# Tuning a minibinder against a fascin-like domain

The starting design was an 80-residue minibinder with three helices, set against a fascin-like domain-containing protein from Romboutsia. All structures and binding effects here were computed rather than measured, and may be mistaken.

Target sequence: MFIECDNKGAYMNRNRKMMMDETLPKTPVFPDTTQIMDEKIDSLVVQIKSLYNNKYVEIGLDEFFYAITENPMTAKIFSLIILEDNNVMIRLHGARFLRVDQNGNLTVDLFNQGAAIFKLQEVDESSYAILAPNGSFIGVRDSDSRLVANQSNPNSSTVFKFRKVYHY

Starting binder: MKVSKKEFKKIEEKLLELAKAYYIEKKTLSEEEKKEFKELLKIYSDNYDEYYLGKGGKGYNPNADKRMNLFAIVAILLAQ

Backbone model:
Amino acid sequence: MFIECDNKGAYMNRNRKMMMDETLPKTPVFPDTTQIMDEKIDSLVVQIKSLYNNKYVEIGLDEFFYAITENPMTAKIFSLIILEDNNVMIRLHGARFLRVDQNGNLTVDLFNQGAAIFKLQEVDESSYAILAPNGSFIGVRDSDSRLVANQSNPNSSTVFKFRKVYHY
Amino acid sequence: MKVSKKEFKKIEEKLLELAKAYYIEKKTLSEEEKKEFKELLKIYSDNYDEYYLGKGGKGYNPNADKRMNLFAIVAILLAQ
């Protein structure tokens, strides 16, 4: 769990904080691009946990992804960019997005609009199967816990939970 | 294609102008503008990590992060 202070000299008093609404001060007079995007862009900063083996996803030395860490402090942080119909793009760092190679491995590469869309399918109230661009669900492989998009249908290996990472 | 930091920031400004017009202001982009957006985004993506994550850009930059997300969203919507 991250706790981030907004500017070292100006802690917001969380005990007196009203519900987030339009009463918050608007500064600057001319909102910059970031402020406008905050109101118009739906995204979440998350870590991904496999409910199959109860471990968080991390990137391996081979640059594939594995459900192998029990410690959320070491788990890979992703940005989920929310589109319509539960479609998402999954961004890592910089201009690098999650993609799927011809063998179903999850890989990281520069943005490619034709290969970047995953679909979240709710399994229950708080867990999801993730349909990859190749038409298969992401599963955790038993032999080494690698994430591979090779499951034709949701099953016990394809269930994930997202842990929100909060920033100020 | 690698470009200078000055050219990179100019490309960023143009992408932002087009993305705001399309996504925020709900304007229609011309075919020329859509082509320009796609071409500039490729160059932007090739240079982003160097200027925001590499030796010259250390650490998390939330404004740059949100711009990259916006550009990706616009690229997807324009391709539809």
């Amino acid at each position: 769990m991250f706790i981030e202070c907004d500017n070292k000299g100006a802690y917001m008093n969380r005990n007196r904080k009203m519900m987030m609404d339009e009463t918050l001060p608007k500064t600057p007079v001319f909102p910059d691009t970031t402020q406008i995007m905050d109101e118009k862009i739906d995204s979440l900063v998350v870590q991904i946990k496999s409910l199959y083996n109860n471990k968080y996803v991390e990137i391996g030395l081979d640059e594939f992804f594995y459900a192998i860490t029990e410690n959320p402090m070491t788990a890979k942080i992703f940005s989920l960019i929310i589109l319509e119909d539960n479609n998402v793009m999954i961004r890592l760092h910089g201009a690098r997005f999650l993609r799927v190679d011809q063998n179903g491995n999850l890989t990281v590469d520069l943005f490619n609009q034709g290969a970047a869309i995953f679909k979240l399918q709710e399994v229950d109230e708080s867990s999801y199967a993730i349909l990859a661009p190749n038409g298969s669900f992401i599963g955790v492989r038993d032999s080494d816990s690698r994430l591979v998009a090779n499951q034709s249908n949701p099953n016990s290996s394809t269930v994930f939970k997202f842990r929100k990472v909060y920033h100020y | 294609m690698k470009v200078s930091k000055k050219e990179f920031k100019k490309i960023e400004e143009k992408l932002l102008e087009l993305a705001k017009a399309y996504y925020i202001e709900k304007k229609t982009l011309s075919e020329e503008e859509k082509k320009e957006f796609k071409e500039l985004l490729k160059i932007y993506s090739d240079n982003y990590d160097e200027y925001y994550l590499g030796k010259g850009g250390k650490g998390y930059n939330p404004n740059a992060d949100k711009r990259m997300n916006l550009f990706a969203i616009v690229a997807i919507l324009l391709a539809q």

The binder's third helix laid Met68, Ala72, Ile73 and Ile76 across a hydrophobic target surface including Ile81, Met89, Phe97 and Phe111. Its second helix ran past target residues 93 to 96, while its first reached target Lys40. Each candidate was made from the best design so far, the working design, and compared with it.

## Tyr23 to His

Binder Tyr23 lay against target Lys40 and hydrogen-bonded to its backbone. With histidine there, computed binding was essentially level, and the starting design stayed. The binder shifted and His23 found no lasting partner, suggesting that this contact was dispensable.

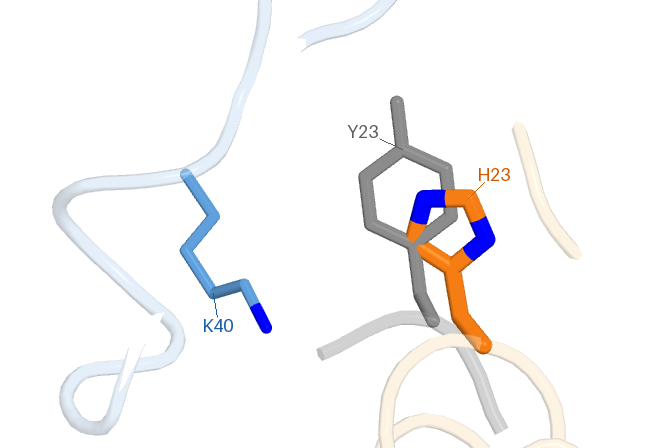
Tyr23 to His beside target Lys40, with the old side chain gray, the new one orange and the target blue. These views use one predicted model apiece and draw its polar contacts as dashes; the discussion ignores those that don't recur across predictions.

## Lys38 to Gln, Asn63 to Ile and Asp65 to His

Binder Lys38 and Asn63 only grazed target Gln113 and Thr34, respectively. Asp65 made a salt bridge and a backbone hydrogen bond to target Arg91.

This candidate was predicted to bind more tightly and became the working design. Gln38 and Ile63 remained marginal, while His65 kept the backbone bond and traded the salt bridge for packing and hydrogen bonding with the arginine. That may have helped, but the three effects could not be separated.

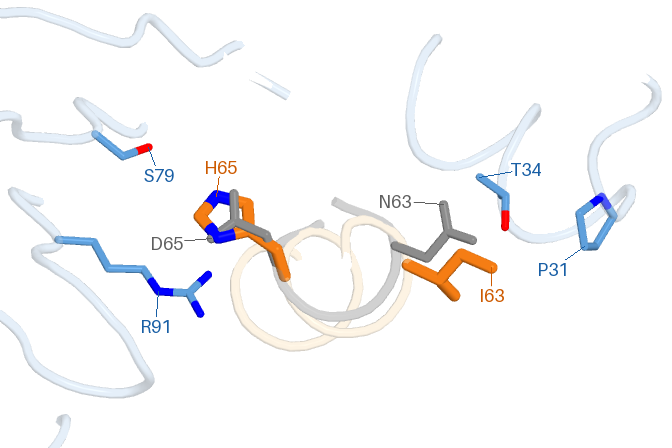
Asp65 to His and Asn63 to Ile, with target Pro31, Thr34, Ser79 and Arg91.

## Asp46 to Glu, Leu53 to Ser and Ala72 to Ser

Binder Asp46 brushed target Leu110, Leu53 rested on target Gly94, and Ala72 sat among target Met89, Phe97 and Phe111.

Predicted affinity fell, and the set was dropped. Glu46 reached Leu110, Ser53 lost contact, and Ser72 kept the alanine's neighbors. Burying a hydroxyl among greasy side chains was one plausible cost, and losing the leucine's packing another.

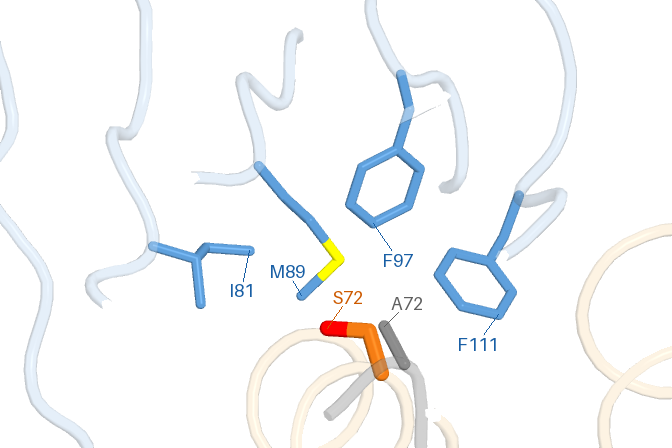
Ala72 to Ser among target Ile81, Met89, Phe97 and Phe111.

## Leu41 to Lys, Leu53 to Glu and Ile63 to Met

Binder Leu41 leaned on target Phe111, Leu53 on target Gly94, and Ile63 faintly on target Thr34.

Computed binding dropped sharply, so none was kept. Glu53 hydrogen-bonded to the Gly94 backbone, but Lys41 and Met63 held nothing. The binder moved, and its Ile76 left target Phe111 and Gln113. Stripping hydrophobic cover from Phe111 may have contributed.

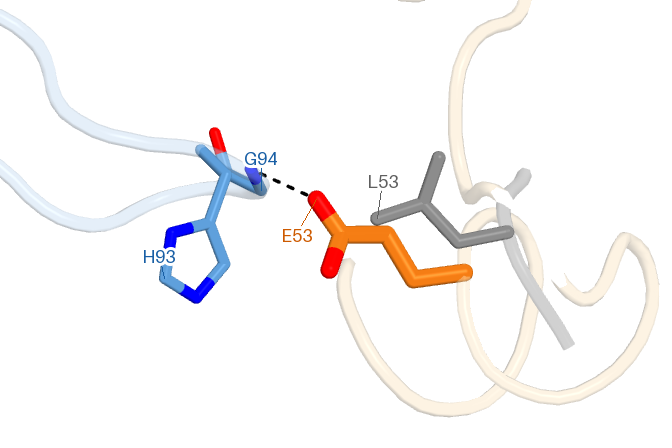
Leu53 to Glu near target His93 and Gly94.

## Lys20 to Arg, Asp49 to Phe and Tyr60 to Phe

Binder Lys20 skimmed target Thr33, and Tyr60 lay on target His167. Asp49 hydrogen-bonded to the target's Ala95 backbone and formed a salt bridge with its Arg96.

The trio was predicted to impair binding severely and was discarded. The binder docked differently, with Arg20 and Phe49 disengaged and Phe60 on target Val45 and His167. Phenylalanine cannot make the aspartate's polar bonds, a possible cause that this combination did not isolate.

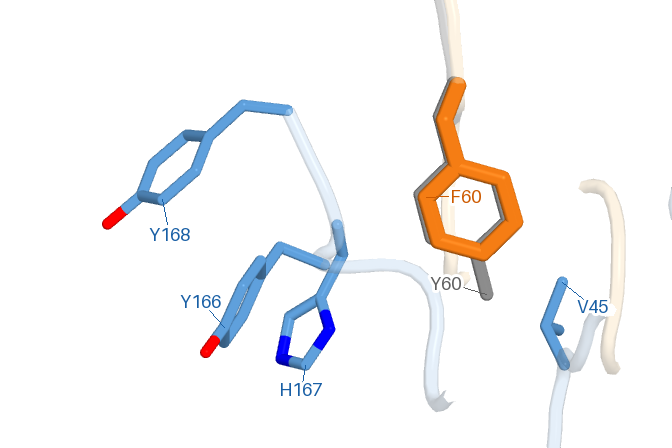
Tyr60 to Phe near target Val45, Tyr166, His167 and Tyr168, with the old binder overlaid on the new pose.

## Met68 to Phe

Binder Met68 nestled against target Arg91, Ala95, Phe97 and Phe111. Predicted affinity hardly moved, and methionine stayed. The ring touched the same residues, so the site apparently accepted either hydrophobic shape. Elsewhere, binder His65 gained a hydrogen bond to target Ser79, while binder Tyr23 and Ile73 lost target Lys40 and Ile41, respectively.

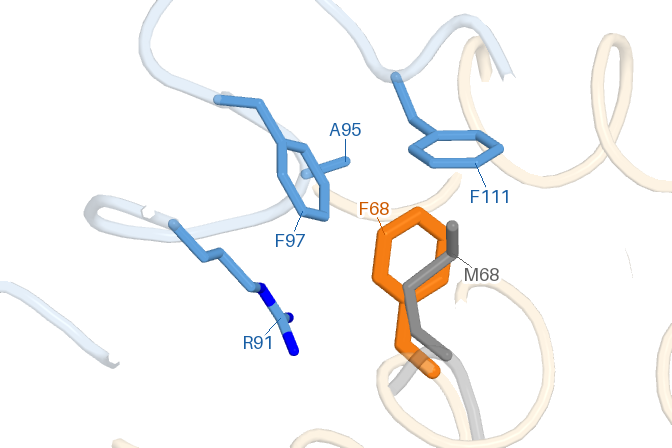
Met68 to Phe among target Arg91, Ala95, Phe97 and Phe111.

## His65 to Leu

Binder His65 both packed against and hydrogen-bonded to target Arg91. The leucine candidate was predicted to bind far more weakly and was set aside. In a shifted pose, Leu65 kept the backbone bond but packed on target Tyr168 instead. Aspartate and histidine could each offer the arginine a polar side chain, which was probably what leucine lacked.

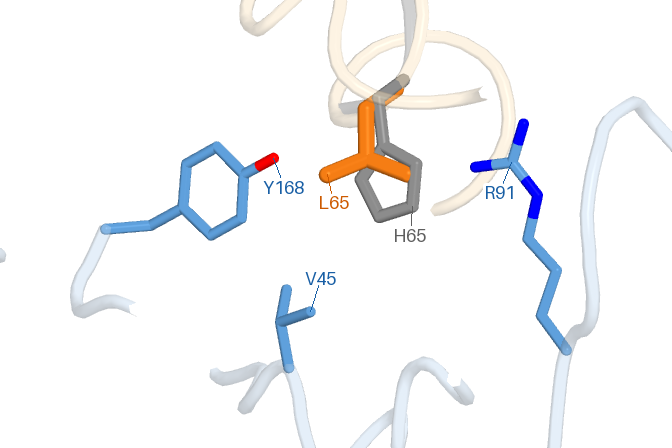
His65 to Leu with target Val45, Arg91 and Tyr168, the old binder overlaid on the new pose.

## Tyr48 to Arg

Binder Tyr48 hydrogen-bonded to target Arg91 and covered target Gly94 and Ala95. Computed binding went down steeply, so tyrosine remained. Arg48 still covered that loop but brought a positive charge close to Arg91. Repulsion in place of a hydrogen bond likely explains the loss; the binder also shifted, breaking its His65 backbone bond to Arg91.

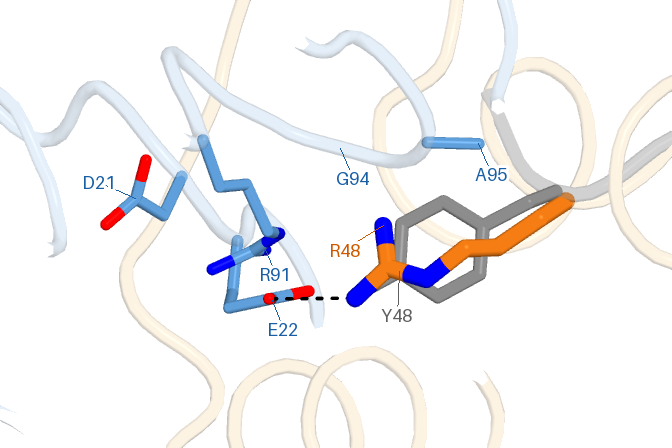
Tyr48 to Arg near target Asp21, Glu22, Arg91, Gly94 and Ala95, with the old binder overlaid on the new pose.

## Asp49 to Glu

Binder Asp49 linked to the target's Ala95 backbone and Arg96 side chain. Lengthening it by one carbon was predicted to impair binding greatly, and aspartate stayed. Glu49 preserved both links and added contact with target Gly94, so its own contacts did not explain the result. Perhaps the extra length displaced the binder, whose Tyr23 and Leu53 came away from target Lys40 and Gly94.

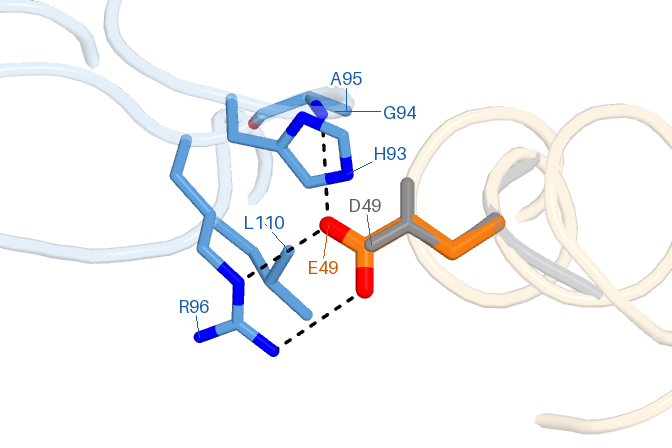
Asp49 to Glu beside target His93, Gly94, Ala95, Arg96 and Leu110, with the old binder overlaid on the new pose.

## Leu53 to Ile

Binder Leu53 rested on target Gly94. Its isomer left computed binding about the same and was not adopted. Ile53 touched target His93 as well, but apparently made a comparable hydrophobic cover.

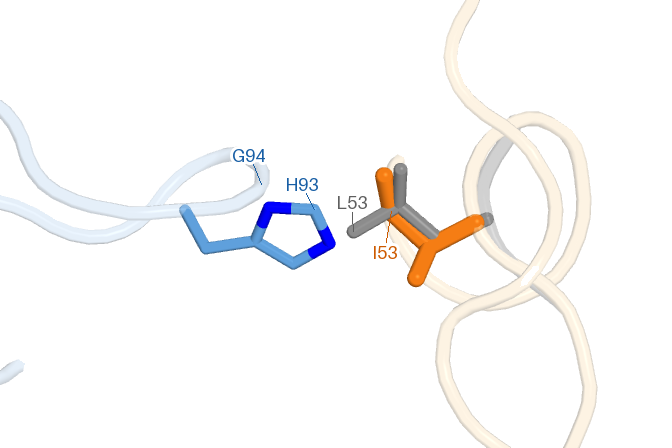
Leu53 to Ile beside target His93 and Gly94.

## Asp46 to Tyr

Binder Asp46 scarcely reached target Leu110. Predicted affinity rose with tyrosine, making this the new working design. The pose adjusted, and Tyr46 packed against Leu110. Glutamate had reached it too, amid other substitutions, but an aromatic ring probably suits a leucine better than a carboxylate does.

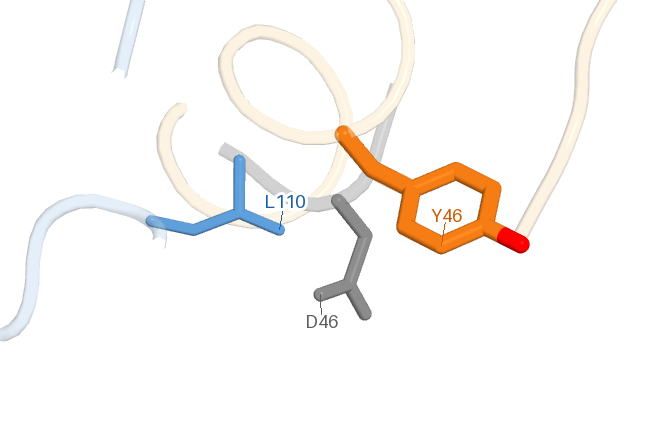
Asp46 to Tyr beside target Leu110.

## Gln38 to Ser

Binder Gln38 made only glancing contact with target Gln113. Serine made no appreciable difference to predicted binding, so glutamine stayed. The binder shifted and the contact vanished, implying that it had contributed little.

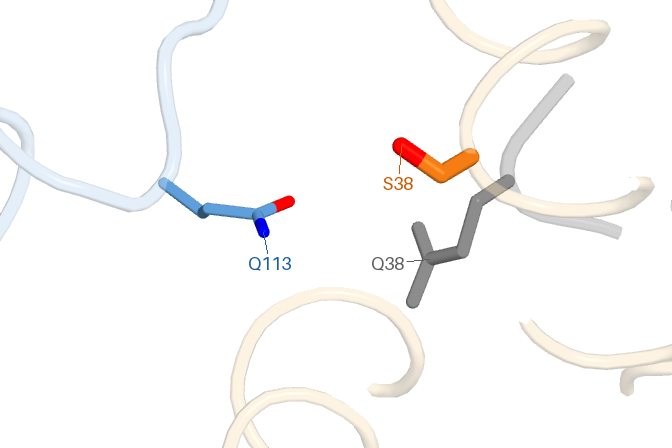
Gln38 to Ser near target Gln113.

## Gly59 to Glu

Gly59, in a binder loop, had no steady target partner. Computed binding was roughly unchanged, and glycine was retained. Although the pose moved, Glu59 also stayed clear of the target, presumably leaving its charge to the solvent.

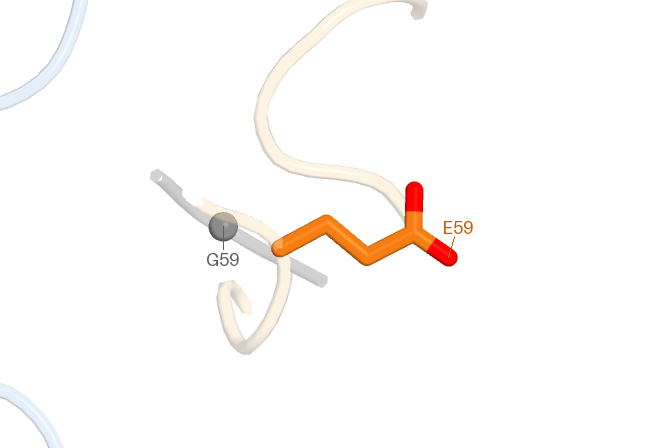
Gly59 to Glu, with the old binder overlaid on the new pose and no target residue near enough to draw.

## Lys20 to Tyr, Arg67 to Gly and Ile76 to Leu

Binder Lys20 and Arg67 had no consistent target contacts at this stage, whereas Ile76 fitted against target Met89, Phe111, Gln113 and Ile117.

This candidate was predicted to bind much more weakly and was abandoned. Tyr20 found target Pro31 and Ile36, and Gly67 grazed target Met37, but Leu76 held only Ile117. As the binder shifted, its Tyr46, His65 and Ile73 also lost packing. Leucine's different branching may have fitted poorly, or glycine may have loosened the helix.

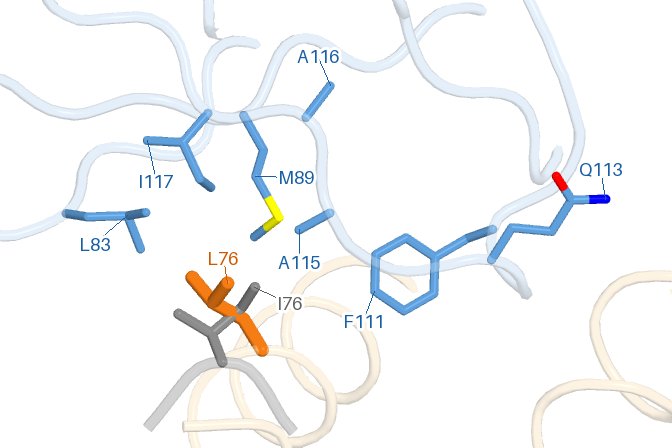
Ile76 to Leu amid target Leu83, Met89, Phe111, Gln113, Ala115, Ala116 and Ile117.

## Leu53 to Val

Binder Leu53 now touched both His93 and Gly94 of the target. Valine was predicted to improve binding and was carried forward. Val53 packed on His93 alone, and in the shifted pose the backbones of binder Gly57 and Gly59 hydrogen-bonded to that histidine. Being shorter than leucine or isoleucine, yet hydrophobic unlike serine or glutamate, valine may have let the loop approach while preserving packing.

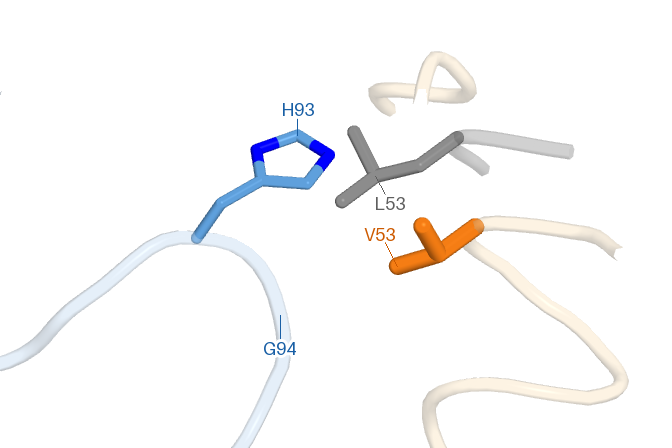
Leu53 to Val beside target His93 and Gly94.

## The final design and what the target wants

That last candidate was the best overall, combining Lys38 to Gln, Asp46 to Tyr, Leu53 to Val, Asn63 to Ile and Asp65 to His. It was predicted to bind far more tightly than the start, with a confidently modelled interface.

Final binder: MKVSKKEFKKIEEKLLELAKAYYIEKKTLSEEEKKEFQELLKIYSYNYDEYYVGKGGKGYNPIAHKRMNLFAIVAILLAQ

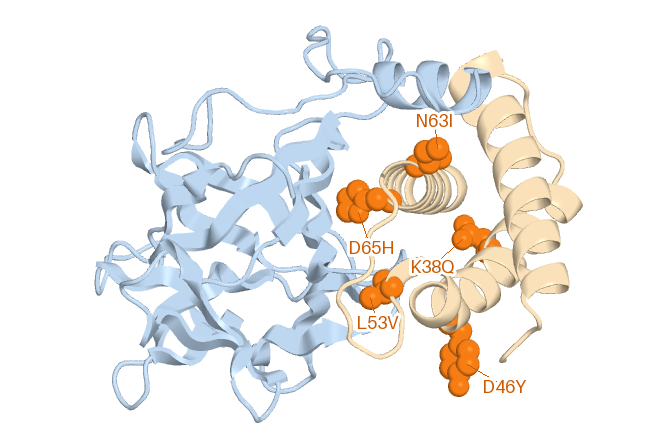
The final complex, with the target pale blue, the binder pale orange and side chains that differ from the start as orange spheres.

The predictions favor a hydrophobic face, made of binder Leu41, Met68 (or Phe), Ala72, Ile73 and Ile76, over the target patch around Ile81, Met89, Phe97 and Phe111. Around target Arg91, they favor hydrogen-bonding partners: binder Tyr48, His65 and Asn69. At the edges, they favor short Asp49 against the target's Ala95 backbone, aromatic Tyr46 on target Leu110, and compact, hydrophobic Val53 by target His93.

They argue against positive charge at binder position 48, leucine at 65 and a longer side chain at 49. Polar residues at 41, 53 or 72 and leucine at 76 also look risky, though these were tried only in combinations.